Mutating a nanobody against a biotin carboxyl carrier protein

The target is the biotin carboxyl carrier protein of acetyl-CoA carboxylase from a Candidatus Bathyarchaeota archaeon.

Target sequence: MVYTGVTSPTAAVPARTSRTAIEVVEGAVTAPMTGKIVSVKVKKGDEVKEGQVVCVLEAMKMENEITAPRSGRIKEIRVSEGTAVNEGEILLVIG

Starting nanobody, numbered sequentially like the target: QVQLQESGGGLVQPGGSLRLSCAASGTTISRHNLGWYRQAPGKERELVASINSAGRTGYAESVEGRFTISRDNVKNTLYLQMNSLKPEDTAMYYCRDFGTYSWGQGTQVTVSS

In silico complex, binder last:
């Protein structure tokens, strides 16, 4: 089921074996695991480089630095400090 | 091309041990967040162990004390040491690289009495 931004491991959808995020948005940075946002290191309009830490997620009793998978400008931020997120949930979008 | 290849699964008796490997190519995993997931028949996929970019590790309650995640930066390989295996650990195990959002194809672990 993908028309609402959700994927599924049902027979390799979309066209695959669950290699994509649950919601598919170009440039999205998603939560790698369920947890809570500890800090957001960027704001809308910031330029970021591939590998730059953009936020920190606390999960499994540790802090996880979330990095930009590509260079670009922050178009959207969907979370703030303290936000609980599920695995695959979009945190921010790089344009 | 990023590829993750799991190996080391198999059939083992309860109380036994297995070591899973996940060899990465097309990327360097040394500073990536990484994890091991498993999916038992009829159940949703679950994260059982993770290691962050700094080398800190975390575990699901169901496996804590029995499973150990580790990373060998020279071999570019992620490991899961599984000790004191139980029938409920039976599942397909998947390696995940959160830095590249990549999955492996999985390796089957079967614990049967």
């Amino acid at each position: 089921m993908v028309y609402t931004g959700v994927t599924s491991p049902t027979a390799a959808v979309p066209a695959r074996t669950s290699r994509t995020a649950i919601e598919v948005v170009e440039g999205a940075v998603t939560a790698p695991m369920t947890g809570k946002i500890v800090s957001v290191k960027v704001k809308k309009g910031d330029e970021v480089k591939e590998g730059q830490v953009v936020c920190v997620l606390e999960a499994m009793k540790m802090e996880n630095e979330i990095t930009a998978p590509r260079s670009g400008r922050i178009k959207e931020i969907r979370v703030s400090e303290g936000t609980a997120v599920n695995e695959g949930e979009i945190l921010l979008v790089i344009g | 091309q990023v590829q993750l290849q799991e190996s080391g699964g198999g059939l083992v008796q309860p109380g036994g041990s297995l070591r899973l490997s996940c060899a990465a190519s097309g990327t360097t995993i040394s500073r990536h967040n990484l994890g091991w997931y498993r999916q038992a028949p009829g159940k949703e996929r679950e994260l059982v162990a993770s290691i962050n970019s700094a080398g800190r590790t975390g575990y699901a309650e169901s496996v804590e004390g029995r499973f150990t995640i580790s990373r060998d930066n020279v071999k570019n390989t992620l490991y899961l040491q599984m000790n004191s295996l139980k029938p409920e650990d039976t599942a397909m195990y998947y390696c995940r690289d959160f830095g590249t959002y990549s999955w492996g194809q999985g390796t089957q672990v079967t614990v049967s009495s």

All structures and binding effects here are computed estimates, untested by experiment.

Problem: Nanobody A54, in CDR2, makes no lasting target contact. After A54->S, how does predicted binding compare with the incumbent, the best design so far?

Solution: It is comparable, so the starting design stays. Serine makes no lasting contact either, which likely leaves its hydroxyl little to contribute.

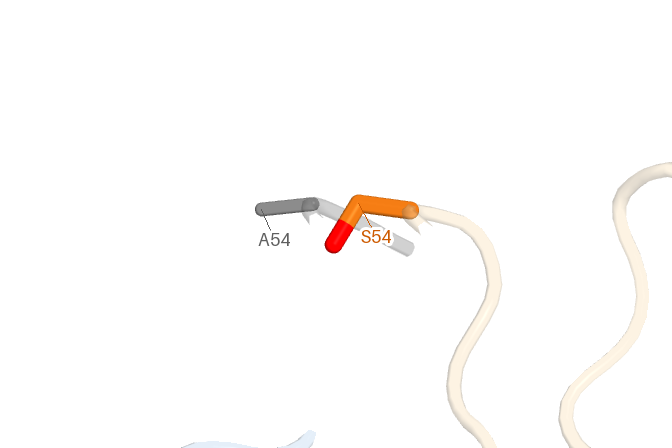
A54->S, with no target residue near enough to draw; close-ups show old side chains in gray, new ones in orange and target residues in blue. Throughout, dashed lines are the polar contacts of just the one model drawn; only those that persist from model to model count as bonds in the text.

Problem: Y59, in CDR2, grazes target M60. Would skipping Y59->R mean missing a better predicted binder?

Solution: No, it fares about the same and is not adopted. The pose shifts, but arginine still only grazes M60, a methionine with no charge to pair with.

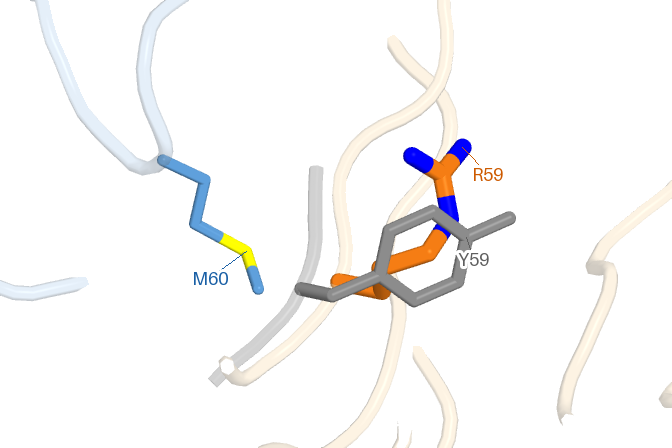
Y59->R beside target M60.

Problem: In CDR3, F98 rests against target P32 and M33, while Y101 hydrogen-bonds to the target's T30 backbone and lies against P69. Y59 grazes target M60. Is Y59->F/F98->Y/Y101->R predicted to help or harm?

Solution: It harms, and the incumbent stays. No reliable pose emerges. Adding polar groups at two largely nonpolar contacts may be costly, but this step cannot separate the mutations.

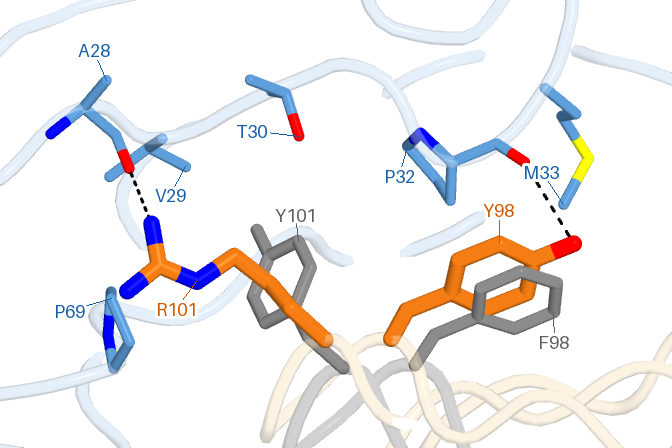
F98->Y and Y101->R near target T30, P32, M33 and P69.

Problem: G58, in CDR2, lightly touches target M60 and M62. What is the predicted consequence of G58->A?

Solution: Binding is reduced, with no dependable pose, so glycine stays. Even a methyl group may crowd the methionines, or the nanobody may need glycine's backbone freedom here.

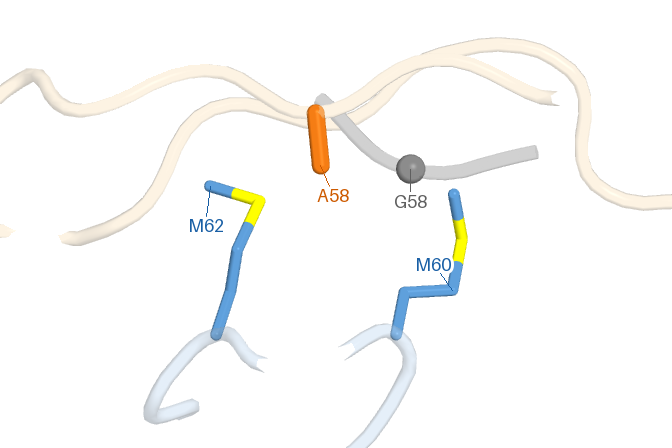
G58->A beside target M60 and M62.

Problem: N52, in CDR2, hydrogen-bonds to the backbone of target E63. Following N52->S, how does predicted binding compare with the incumbent?

Solution: It is worse, and asparagine stays. The pose is uncertain, but serine may be too short to reach the target strand as the amide can.

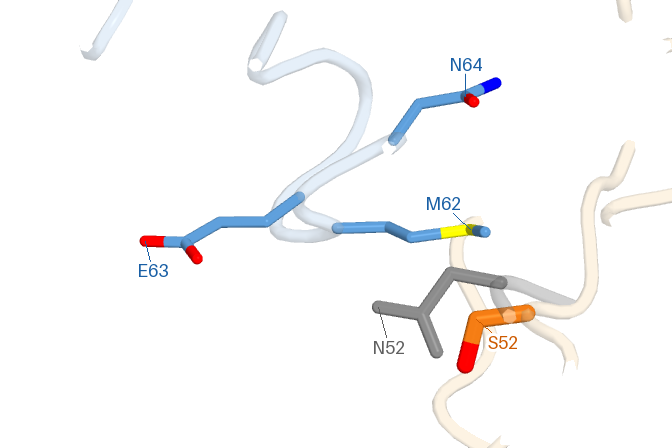
N52->S near target M62, E63 and N64.

Problem: S50, in CDR2, brushes target M33, M60 and M62. Would skipping S50->G forfeit a predicted gain?

Solution: Yes, predicted binding improves, and this becomes the incumbent. G50 still brushes M60 and M62, while nanobody Y101 gains contact with target P32. Removing a polar side chain from among the methionines may let the surfaces settle together.

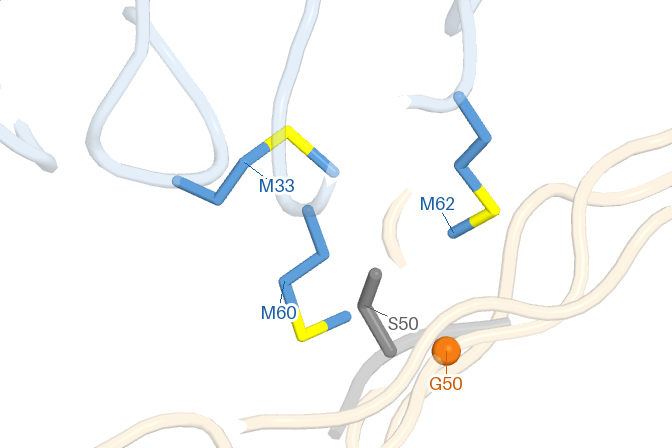
S50->G near target M33, M60 and M62.

Problem: N33, in CDR1, lies against target N64 and hydrogen-bonds to the E65 backbone. G58 brushes target M60 and M62, and F98 covers P32 and M33. Is N33->R/G58->S/F98->R helpful or harmful in the prediction?

Solution: It is very harmful and is discarded. With no reliable pose, the cause is unclear. Arginine seems ill-suited to the nonpolar patch under F98, but the other mutations could matter as much.

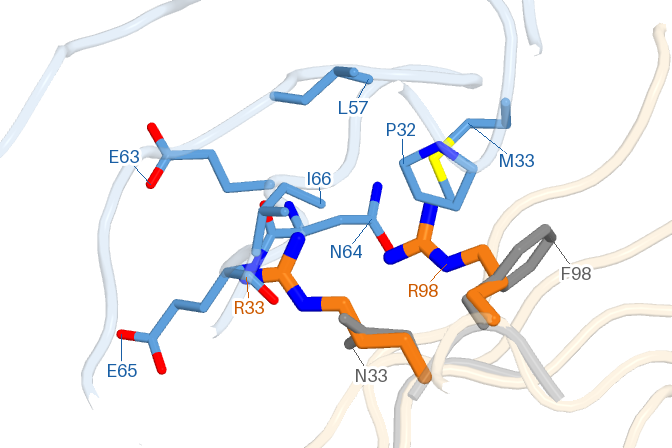
F98->R and N33->R, overlaid on the earlier pose, near target P32, M33, N64 and E65.

Problem: Y101 now lies against target T30 and P32, keeping its hydrogen bond to the T30 backbone. What does Y101->V do to predicted binding?

Solution: It reduces it, so tyrosine stays. Valine barely reaches T30, and both the hydrogen bond and the P32 contact disappear. Nanobody F98 picks up target N64, apparently too little to replace a broad ring against proline.

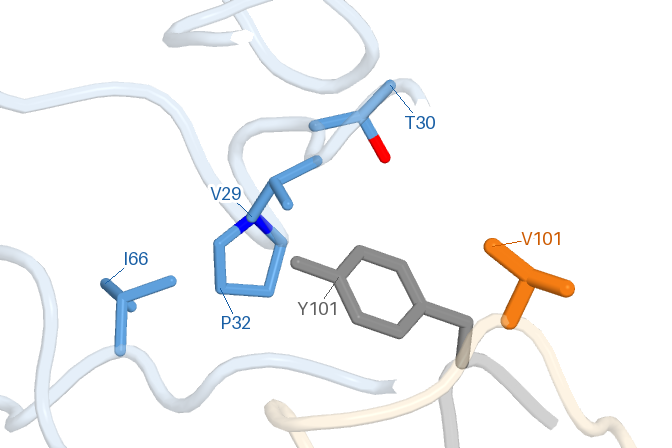
Y101->V near target T30 and P32.

Problem: Y59 still just grazes target M60. With Y59->F alone, how does predicted binding compare with the incumbent?

Solution: It is better, and the mutation is carried forward. F59 grazes M60 just as tyrosine did, so the contacts do not explain the gain. The result suggests this mutation was not the trouble in the earlier Y59->F/F98->Y/Y101->R step, although that design still had S50.

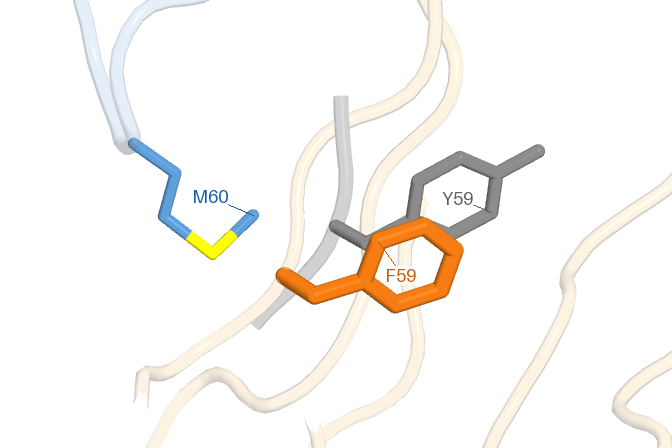
Y59->F beside target M60.

Problem: I29 in CDR1 and G99 in CDR3 have no lasting target contact, and R56 in CDR2 brushes target M62. Would passing over I29->V/R56->K/G99->T mean missing a better predicted binder?

Solution: Yes, a far better one, and all three mutations join the incumbent. V29 stays out of contact, K56 brushes M62, and T99 lightly touches target T67. Such small differences hardly explain the gain. Loop shape may contribute, but no single mutation can take the credit.

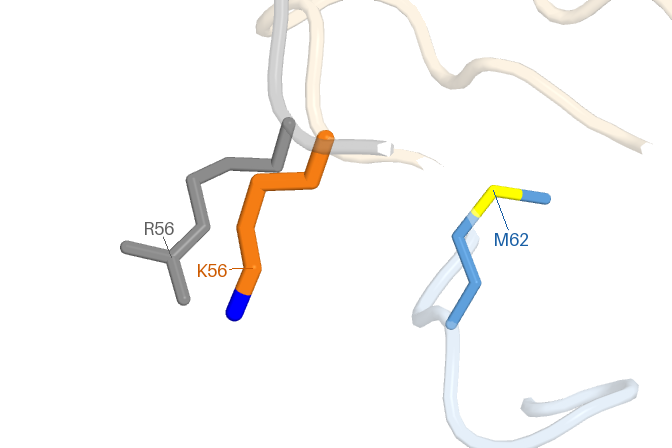
R56->K beside target M62.

Problem: G50 brushes target M60 and M62. N52 lies against M62 and bonds to the E63 backbone. R96, in CDR3, bonds to the target's P32 backbone and forms a salt bridge with E87. Is G50->V/N52->M/R96->K predicted to help or harm?

Solution: It harms greatly, leaves no credible pose and is discarded. Valine adds bulk where removing it helped, methionine lacks the amide, and lysine offers fewer hydrogen-bonding options than arginine. Any of these could be responsible.

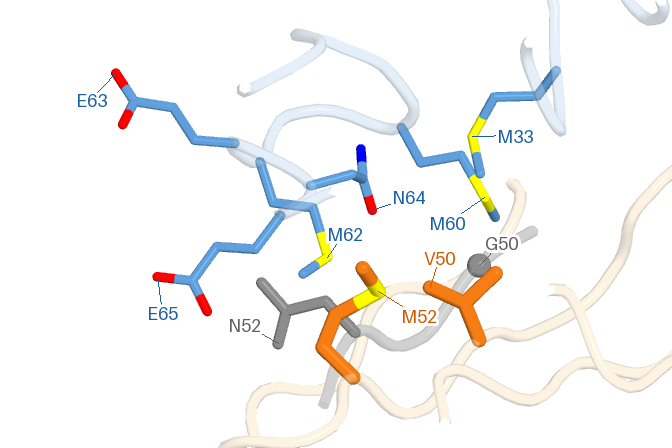
N52->M and G50->V near target M33, M60, M62 and E63.

Problem: N33 rests on target N64 and hydrogen-bonds to the E65 backbone. What is the predicted effect of N33->F?

Solution: Binding declines, so asparagine stays. The ring lies against target M33, M62 and N64, and nanobody K56 gains a hydrogen bond to the target's K61 backbone. But the E65 bond is gone, suggesting that a polar partner for this strand matters more than added packing.

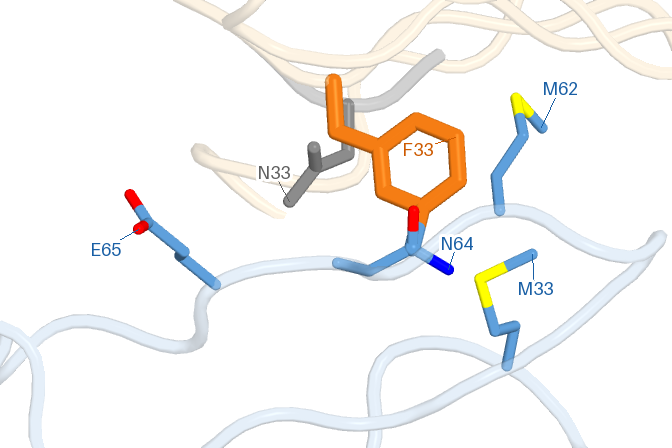
N33->F near target M33, M62, N64 and E65.

Problem: G58 brushes target M60 and M62, F59 brushes M60, and Y101 holds target T30 and P32. Following G58->I/F59->I/Y101->M, how does predicted binding compare with the incumbent?

Solution: It is far worse, and the incumbent stands. No trustworthy pose is found. Enlarging position 58 and removing the ring at 101 each hurt earlier, so both are plausible causes.

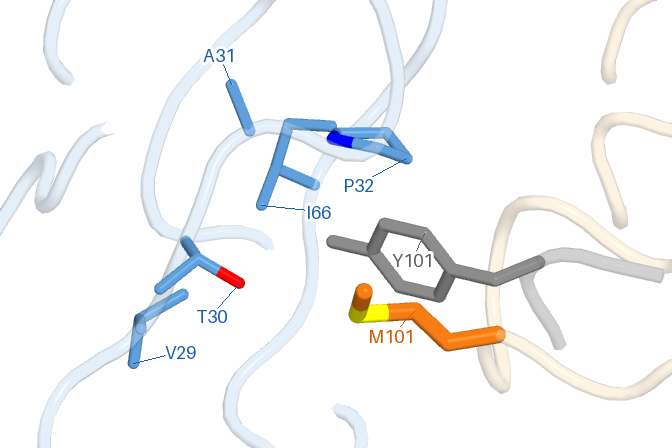
Y101->M near target T30 and P32.

Problem: I51, in CDR2, grazes target M62, G58 grazes M60 and M62, and Y101 bonds to T30 while covering T30 and P32. Would skipping I51->Y/G58->A/Y101->M forfeit a predicted gain?

Solution: No, predicted binding falls sharply, and the incumbent stays. The pose shifts, with Y51 grazing M62 and A58 pressing against it. M101 keeps P32 but loses T30 and its hydrogen bond. That loss may contribute, as may crowding in CDR2.

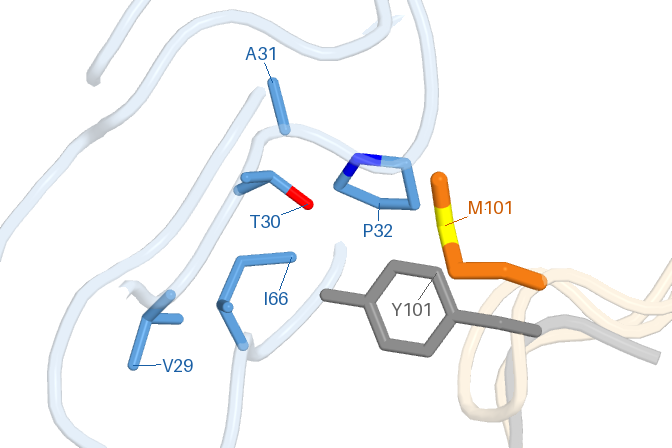
Y101->M beside target T30, A31 and P32.

Problem: T57, in CDR2, brushes target M62, F98 covers P32 and M33, and Y101 holds T30 and P32. Is T57->S/F98->R/Y101->F helpful or harmful in the prediction?

Solution: It is very harmful, yields no dependable pose and is discarded. F98->R again appears in a steep decline, consistent with a nonpolar patch that disfavors charge. It is never tested alone, though, and losing the Y101 hydroxyl could also matter.

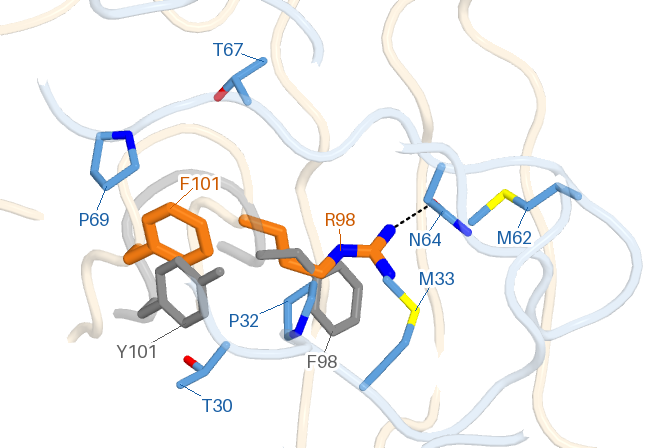
Y101->F and F98->R near target T30, P32 and M33.

Problem: Y101 lies against target T30 and P32 and bonds to the T30 backbone. What is the predicted consequence of Y101->D?

Solution: Binding is greatly reduced, so tyrosine stays. Aspartate makes no lasting target contact, the pose shifts, and nanobody N33 stops resting on target N64. Like valine, aspartate is probably too short, and its charge likely suits the proline surface even less.

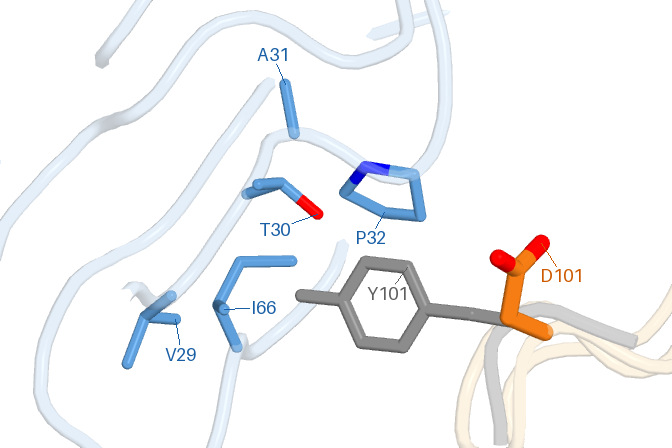
Y101->D near target T30 and P32.

The overall best design carries I29->V/S50->G/R56->K/Y59->F/G99->T. It has a confidently modeled interface and is predicted to bind far better than the start.

Final sequence: QVQLQESGGGLVQPGGSLRLSCAASGTTVSRHNLGWYRQAPGKERELVAGINSAGKTGFAESVEGRFTISRDNVKNTLYLQMNSLKPEDTAMYYCRDFTTYSWGQGTQVTVSS

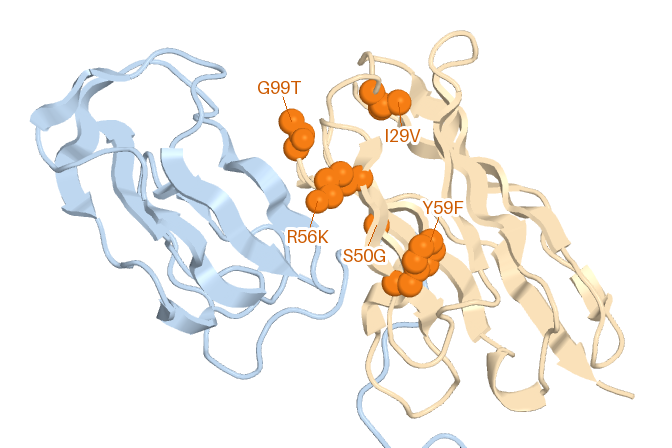
The final complex, with the target pale blue, the nanobody pale orange and the mutated side chains as orange spheres.

The predictions favor a binder that pairs with the target's backbone and covers its nonpolar patches. Nanobody N33 and N52 bond to the target strand at E65 and E63, and asparagine beats the single replacement tried at each. Tyrosine at 101 supplies a ring against target T30 and P32 along with a backbone hydrogen bond. Nanobody F98 covers target P32 and M33, and R96 bonds to P32 and pairs with E87, though both positions were changed only in combinations. From the framework, L47 rests on target M60 and E44 forms a salt bridge with target R19, and neither was varied.

Near target M60 and M62, the predictions favor glycine at nanobody positions 50 and 58 and phenylalanine at 59, while V29, K56 and T99 are supported only as a group. They argue against bulk at 58, short side chains at 101, trading the strand-binding amides for extra packing and, more tentatively, charge at 98.